# A minibinder against ParB, one edit at a time

The target, chromosome partitioning protein ParB from Bacillota (possibly a single domain of it): MQLLTFSVEEAKNFSEQGCMEEWVHIFLKTVGENKEFSNGLKLERRYWLGPILISLNEINRCCGPEGNMEYQVPNTEWENQIKKFCEMLEKGWECPPLIVQHQSGKLIINDGNHRYEAMKRLGFKECWVILWDTKTPEYINKYVNDSYCRKKV

The starting design, a minibinder of 79 residues: MPRTIEELEELAERIENKEMPARDAARLVLEAAKEYGLDYYLAQGARAIVNSERRDEELAVRFVDDIIRALIDKLKERR

Backbone model:
């Protein structure tokens, strides 16, 4: 059985072989620990693009301690996890790409809210992202020059 | 929005009995997960189901049931 690292380079290799969605499902069911999201994604054909670099300013968290977050998390737990990821990133950790949904002109993080916040605090300007959309490839096609999304059969 | 274990169980029975679409139940589950501050990973599962337009209804019912079960388990852990 192939040992997966869940690095950006690995994700790029899967994408070049037309297997971006396969990498995402393996990640979610193992390291991502979110089999329910993987199951929901399988209910319908989705358009996938990535991994690509996207400005942190274009991406929105859905999770955190702020009062306007869709999913609120206790501040202590949130800060502890962010501190851990900041330390890992400072030591050279190349974290897995974020999984991000395009919906109505917005990019919303499904997986990677803590990693995003850690990168933002450390002054990152861009991060690696895998985008998906159900309704249209048009937003995804704007990024074709940076990476190529192959249609999955 | 279901607020109790009993209401979550009733929601599961309604979709199993075809009294409402699984997508509508997923919307209710999504709001419940948000209100209770429960595991946002479960909420992402419900969100993906809500964002499905061409789906196998029987499979969708199964996935929503799985999420409801997980929510019930987490509510029992808070006691």
């Amino acid at each position: 059985m192939q040992l997966l690292t869940f690095s950006v380079e690995e994700a790029k290799n899967f994408s070049e072989q037309g297997c971006m969605e396969e990498w995402v499902h393996i990640f979610l069911k193992t390291v991502g620990e979110n089999k329910e999201f993987s199951n929901g994604l399988k209910l319908e054909r989705r358009y996938w693009l990535g991994p690509i670099l996207i400005s942190l300013n274009e991406i929105n968290r859905c999770c955190g301690p702020e009062g306007n977050m869709e999913y609120q998390v206790p501040n202590t737990e949130w800060e502890n996890q962010i501190k851990k990821f900041c330390e890992m990133l400072e030591k050279g950790w190349e974290c897995p790409p974020l999984i991000v949904q395009h919906q109505s002109g917005k990019l919303i993080i499904n997986d990677g809210n803590h990693r995003y916040e850690a990168m933002k605090r450390l002054g990152f300007k861009e991060c690696w992202v895998i985008l998906w959309d159900t309704k249209t490839p048009e937003y995804i096609n704007k990024y074709v020059n940076d990476s190529y999304c192959r249609k999955k059969v | 929005m279901p607020r109790t274990i009993e209401e979550l169980e009733e929601l599961a029975e309604r979709i199993e009995n075809k009294e409402m679409p699984a997508r509508d139940a997923a919307r209710l589950v999504l709001e419940a997960a948000k209100e209770y501050g429960l595991d946002y990973y479960l909420a992402q599962g419900a969100r993906a189901i809500v964002n499905s337009e061409r789906r196998d209804e029987e499979l969708a019912v199964r996935f929503v049931d799985d999420i409801i079960r997980a929510l019930i388990d987490k509510l029992k852990e808070r006691r």

The site centered on a target helix carrying E36, F37, N39, G40 and L43. Around it lay loop residues N34, E44, R46, E70 and Y71, and a strand bearing N110. The binder met this surface with helices 2, 3 and 4 and the loop following helix 3.

All structures and changes in binding described here came from computation, not measurement. Each step made one edit to the incumbent, the best design up to that point.

## The loop after helix 3

Step 1, S52R, replaced a binder loop serine that hydrogen-bonded to target R46. Once it was introduced, the design became a far weaker binder in the prediction. No reliable pose emerged, but a long cation was probably both too bulky for this spot and unwelcome beside another arginine.

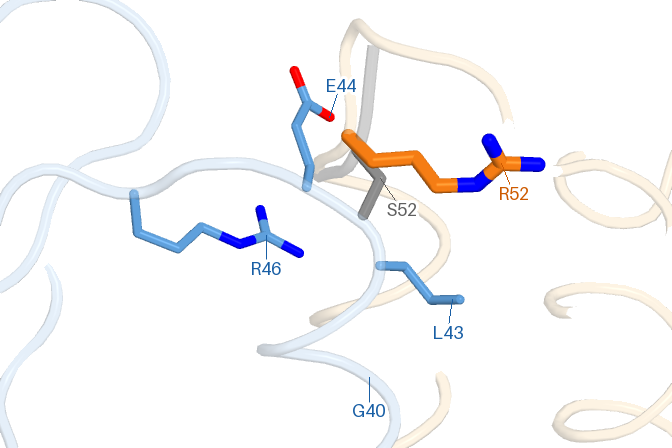
S52R near target G40, L43, E44 and R46, with the old side chain in gray, the new one in orange and target residues in blue. Dashes in these pictures mark polar contacts in a single prediction; the text counts only contacts that most of the models share.

Step 2, R54P, changed a residue in the same loop whose backbone hydrogen-bonded to target E44. The variant was predicted to bind more avidly than the incumbent, and replaced it. The proline packed against target L43, although binder L30 lost contact with target Y71 and binder N51 lost its backbone bond to target R46. Proline may have stiffened the loop while offering the leucine a nonpolar partner.

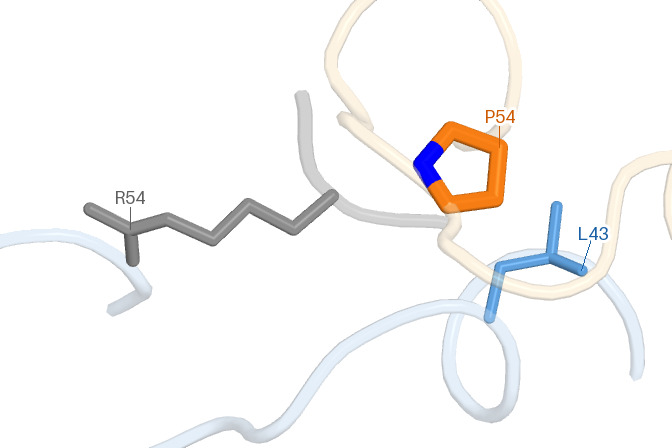
R54P beside target L43, with the old binder laid onto the new pose.

## Helix 4

Step 3, I67R, altered a helix 4 isoleucine that packed against target E36. The computed call was far worse, and the variant could not be placed on the target with confidence. Arginine might seem a natural partner for glutamate, but the position probably needed compact nonpolar packing more than an opposite charge.

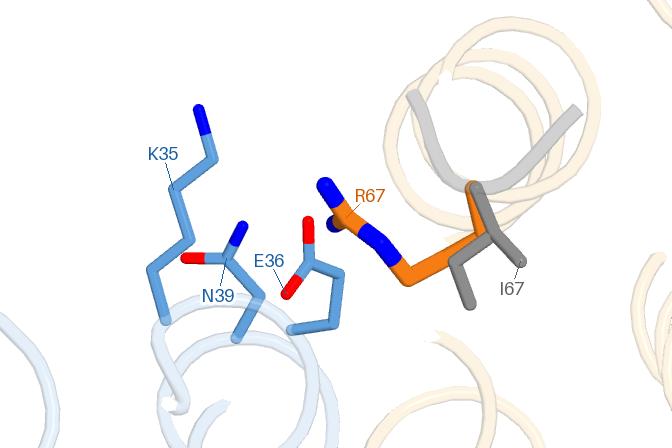
I67R near target K35, E36 and N39, with the variant laid onto the earlier design's pose.

Step 4, A70H, enlarged a binder alanine that only grazed target E36. The predicted annotation was affinity-neutral, so the incumbent stayed. The histidine hydrogen-bonded to that glutamate, and binder L30 regained target Y71. An exposed hydrogen bond often gains little, since it replaces bonds to water.

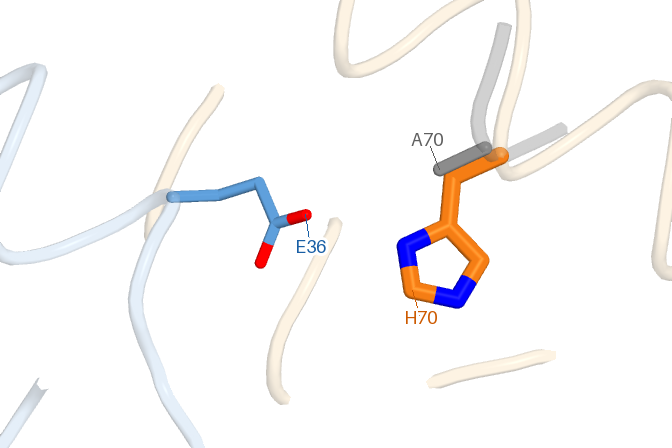
A70H beside target E36.

## Helix 3 and its neighbors

Step 5, Q44D, replaced a helix 3 glutamine that packed on target F37 and hydrogen-bonded to the backbone of target N110. With aspartate introduced, the design became a weaker binder in the model. The new residue kept the F37 contact but bonded to target N34 instead. Being shorter and lacking a side-chain donor, it probably could not reproduce the glutamine's link to the strand.

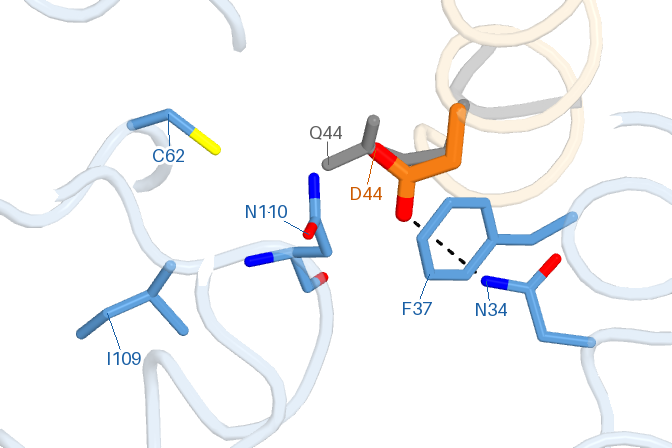
Q44D among target N34, F37, C62, I109 and N110.

Step 6, G45I, put a branched side chain on a helix 3 glycine that lightly brushed target E36 and F37. The variant was expected to bind far less avidly than the incumbent. It had no dependable pose, most likely because the two helices approached too closely here to admit isoleucine.

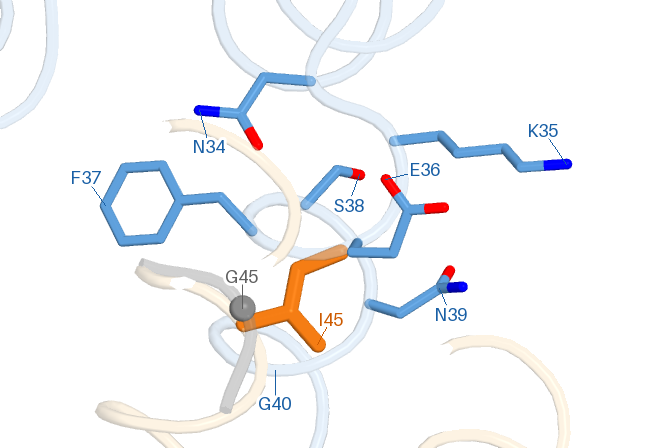
G45I against target residues N34 through G40, with the variant laid onto the earlier design's pose.

Step 7, D66H, changed a helix 4 aspartate that just reached target N39. The computed call was no difference, and the edit was not kept. The histidine hydrogen-bonded to target E36, and binder R47 and A48 gained contacts. Meanwhile, binder K34, S52 and P54 lost interactions with target E70, R46 and L43, respectively. The gains and losses may have canceled.

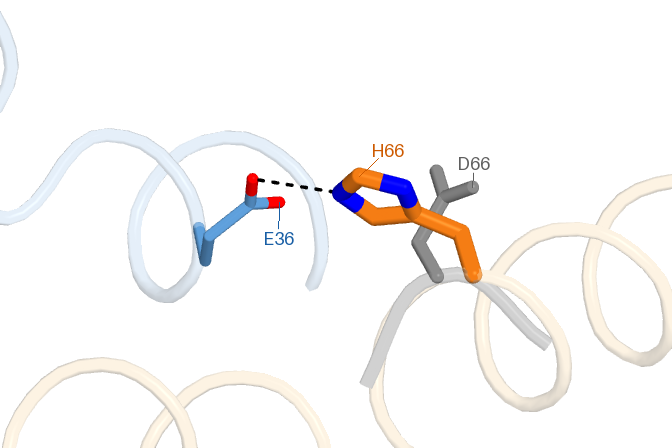
D66H beside target E36, with the old binder laid onto the new pose.

Step 8, G37K, altered a binder glycine in the loop before helix 3, which had no stable contact with the target. The predicted annotation was affinity-enhancing, and the incumbent became R54P/G37K. The lysine only skimmed target Q72. Elsewhere, binder Q44 bonded to target N34, binder S52 packed on target L43, and binder E53 came near the like-charged target E44. These contacts did not clearly explain the gain, though a positive charge may have suited the neighborhood of target E70.

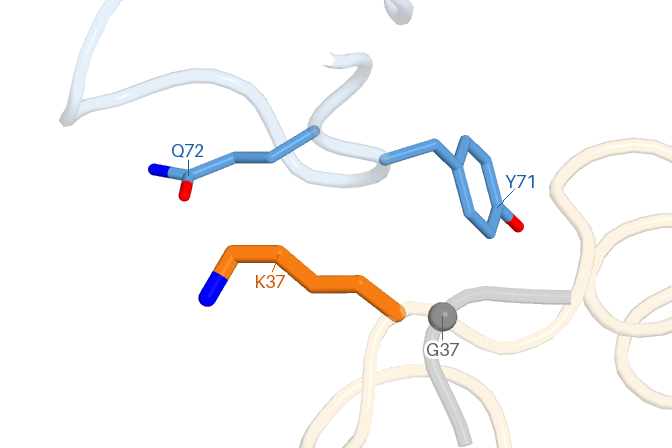
G37K near target Y71 and Q72.

Step 9, G45A, returned to the binder glycine that brushed target E36 and F37. With alanine introduced, the design was predicted to be neither a tighter nor a weaker binder, and glycine stayed. The methyl group packed on both target residues, while the new contacts that binder Q44 and S52 had made in step 8 disappeared. Together with G45I, this suggested room for a methyl group but not for a bulky branch.

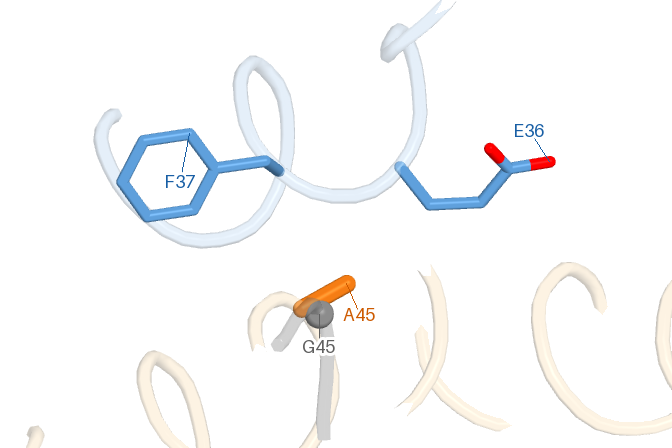
G45A against target E36 and F37.

Step 10, E53D, shortened a binder loop glutamate that formed a salt bridge with target K135. It also lay near the negative charge of target E44, to which its backbone hydrogen-bonded. The variant was predicted to bind about as well as the incumbent, and was set aside. Aspartate kept only the backbone bond, so it plausibly shed an attraction and a repulsion of similar value.

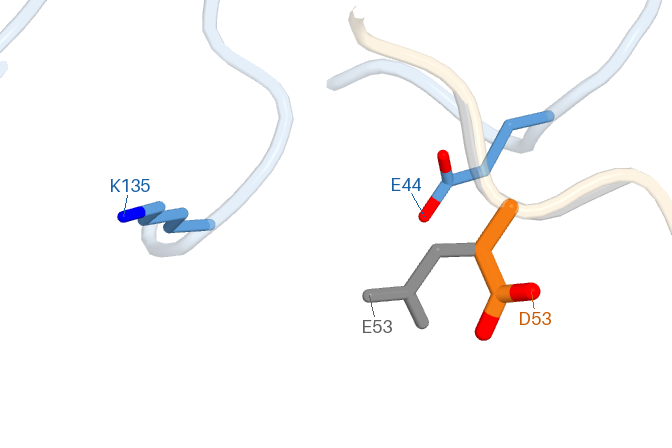
E53D near target E44 and K135.

Step 11, L42Q, replaced a helix 3 leucine that packed against target E36. The computed call was far worse. Yet the glutamine still packed there and added a hydrogen bond to the glutamate, while several other contacts shifted. The new bond probably could not repay the loss of a hydrophobic side chain, which may also have supported the binder's own fold.

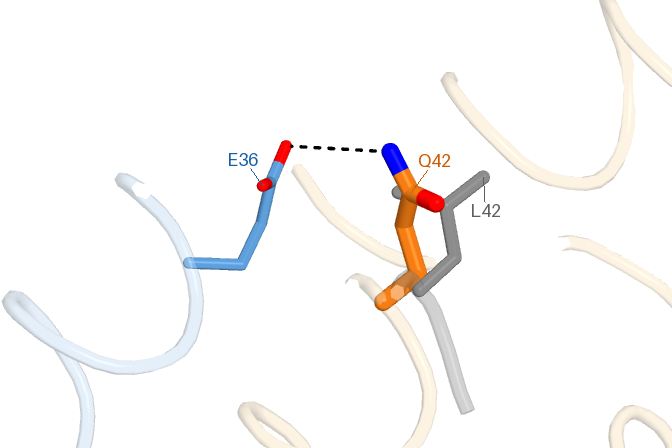
L42Q beside target E36.

## Helix 3 against the target's strands

Step 12, Q44Y, revisited the binder glutamine, which now packed on target Y71 and N110 and hydrogen-bonded to target N34 and the N110 backbone. The predicted annotation was affinity-reducing. The tyrosine packed on target F37, C62, Y71 and N110 and bonded to the backbone of target I109, but both earlier hydrogen bonds were gone. Since a shorter and a larger replacement had each fallen behind, glutamine's particular reach and amide group probably mattered more than broad contact.

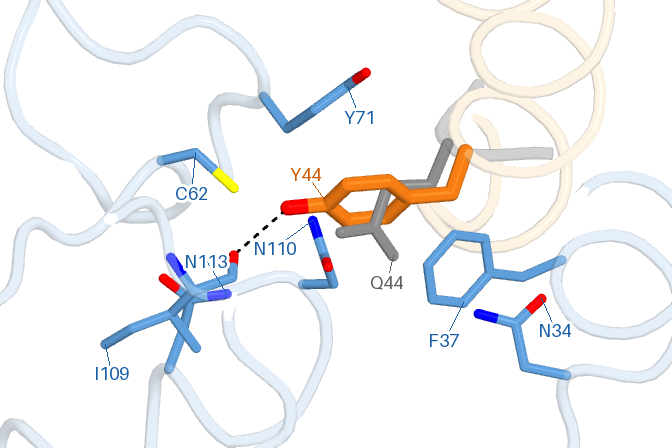
Q44Y among target N34, F37, C62, Y71, I109, N110 and N113.

Step 13, R47Y, replaced a helix 3 arginine that formed a salt bridge with target E70. Once it was introduced, the design became a far tighter binder in the prediction, making R54P/G37K/R47Y the incumbent. The tyrosine both packed on and hydrogen-bonded to target Q101. Binder L30 regained target Y71, binder K37 bonded to target Q72, and binder Q44 traded its earlier hydrogen bonds for one to the side chain of target N110. A rigid ring with a polar tip probably fitted this uncharged strand surface well enough to outweigh a flexible salt bridge.

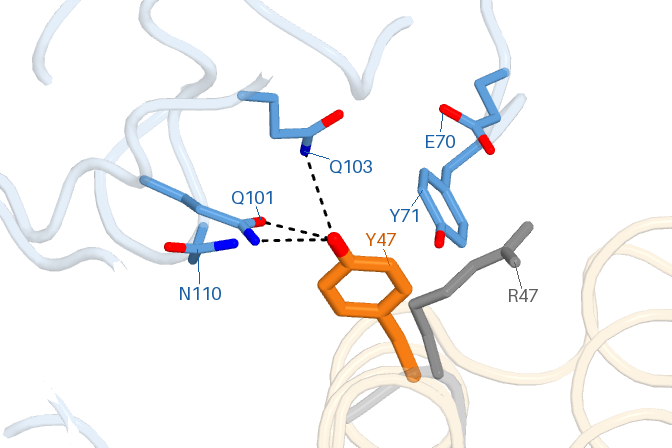
R47Y among target E70, Y71, Q101, Q103 and N110.

## The contacts around target L43 and R46

Step 14, E53S, removed the charge from the binder glutamate that sat near target E44 and bonded to it through the backbone. The variant was expected to bind about as well as the incumbent, which remained in place. Serine kept the backbone bond and ended the charge opposition, while binder S52 lost a bond to the backbone of target G40. As with E53D, the position seemed to contribute mainly through its main chain.

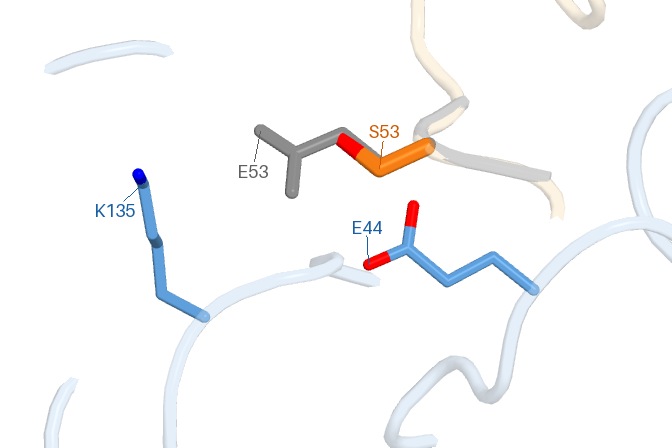
E53S near target E44 and K135.

Step 15, L59M, changed a helix 4 leucine that packed against target L43. The computed call was no difference, and leucine was retained. Methionine made the same contact, suggesting that either of these similarly sized nonpolar side chains could serve.

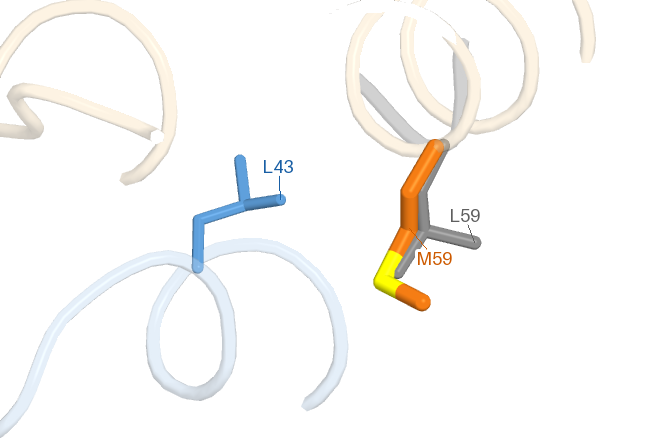
L59M beside target L43.

Step 16, N51D, put a charge on a helix 3 asparagine that hydrogen-bonded to target T134 and, through both side chain and backbone, to target R46. The predicted annotation was affinity-neutral, so the edit was not carried forward. Aspartate kept the backbone and T134 bonds, formed a salt bridge with R46 and bonded to target Q101. However, binder S52 lost its bonds to target G40 and R46, so the polar network appeared rearranged rather than strengthened.

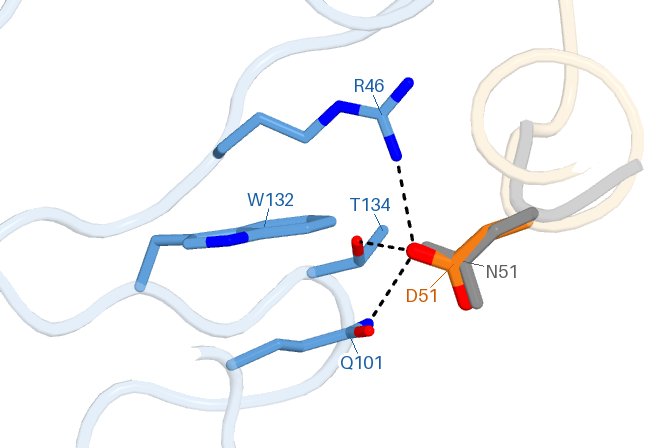
N51D among target R46, Q101, W132 and T134.

## The flanks at target Y71 and E36

Step 17, L30A, trimmed a helix 2 leucine that packed against target Y71. With alanine introduced, the design became a far weaker binder in the model. The alanine made no lasting target contact, and binder Y40 lost its packing on target C62 and its bonds to target N113 and the N110 backbone. Binder Q44 gained contacts with that same N110. Because the leucine's own contact had come and gone in earlier steps, its larger role may have been to hold the surrounding interface in shape.

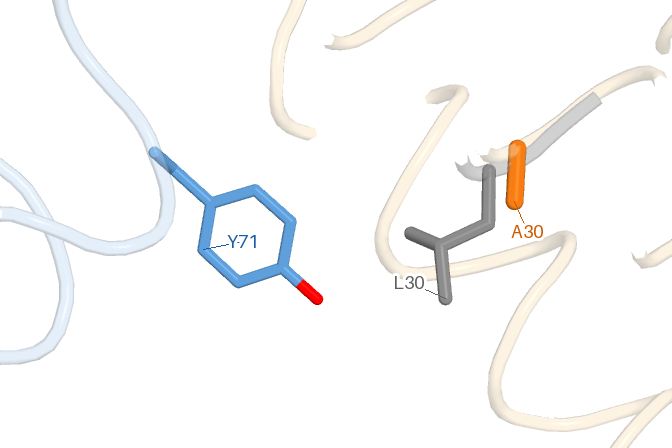
L30A beside target Y71.

Step 18, I67K, again replaced the binder isoleucine that packed on target E36. The variant was predicted to bind far less avidly than the incumbent, and no trustworthy pose was found. Lysine thus behaved like arginine, supporting the inference that a long, charged side chain could not stand in for nonpolar packing here.

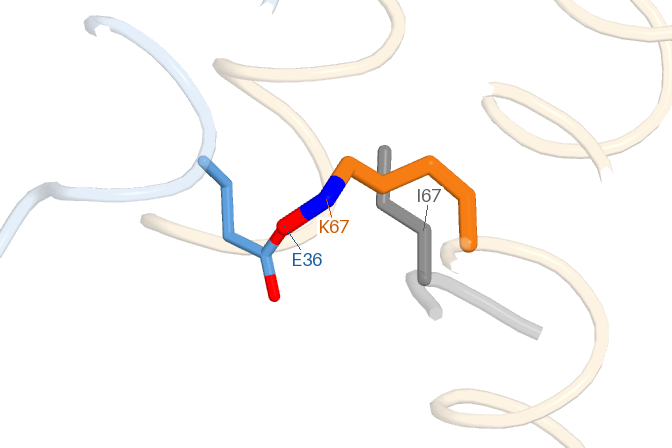
I67K beside target E36.

## The interface as a whole

The best design was R54P/G37K/R47Y. It had a confidently modeled interface and was predicted to bind far better than the start.

Its sequence: MPRTIEELEELAERIENKEMPARDAARLVLEAAKEYKLDYYLAQGAYAIVNSEPRDEELAVRFVDDIIRALIDKLKERR

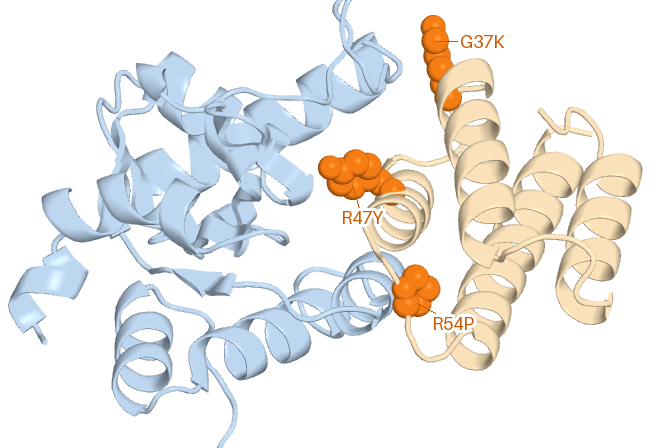
The final complex, with the target in pale blue, the binder in pale orange and the side chains changed by R54P/G37K/R47Y as orange spheres.

The predictions favored nonpolar packing along the target helix. Binder L42 and I67 suited target E36 despite its charge, while binder I49, P54, A60, F63 and leucine or methionine at 59 gathered around target L43. Binder position 45 accepted glycine or alanine.

Toward the target's strands and adjoining loops, the predictions favored tyrosine at binder position 47 against target Q101, glutamine at 44 by target N110, and lysine at 37 near target Q72. Binder L30 and Y40 flanked target Y71, though Y40 was never varied. Target R46 was served by a small polar serine at binder position 52 and by asparagine or aspartate at 51. Binder positions 53, 66 and 70 tolerated the edits tried without benefit.

The predictions argued against bulk at binder position 45, arginine at 52, aspartate or tyrosine at 44, trimming L30, and polar or charged replacements at 42 and 67. Fit and packing appeared to count for more than an added hydrogen bond or salt bridge.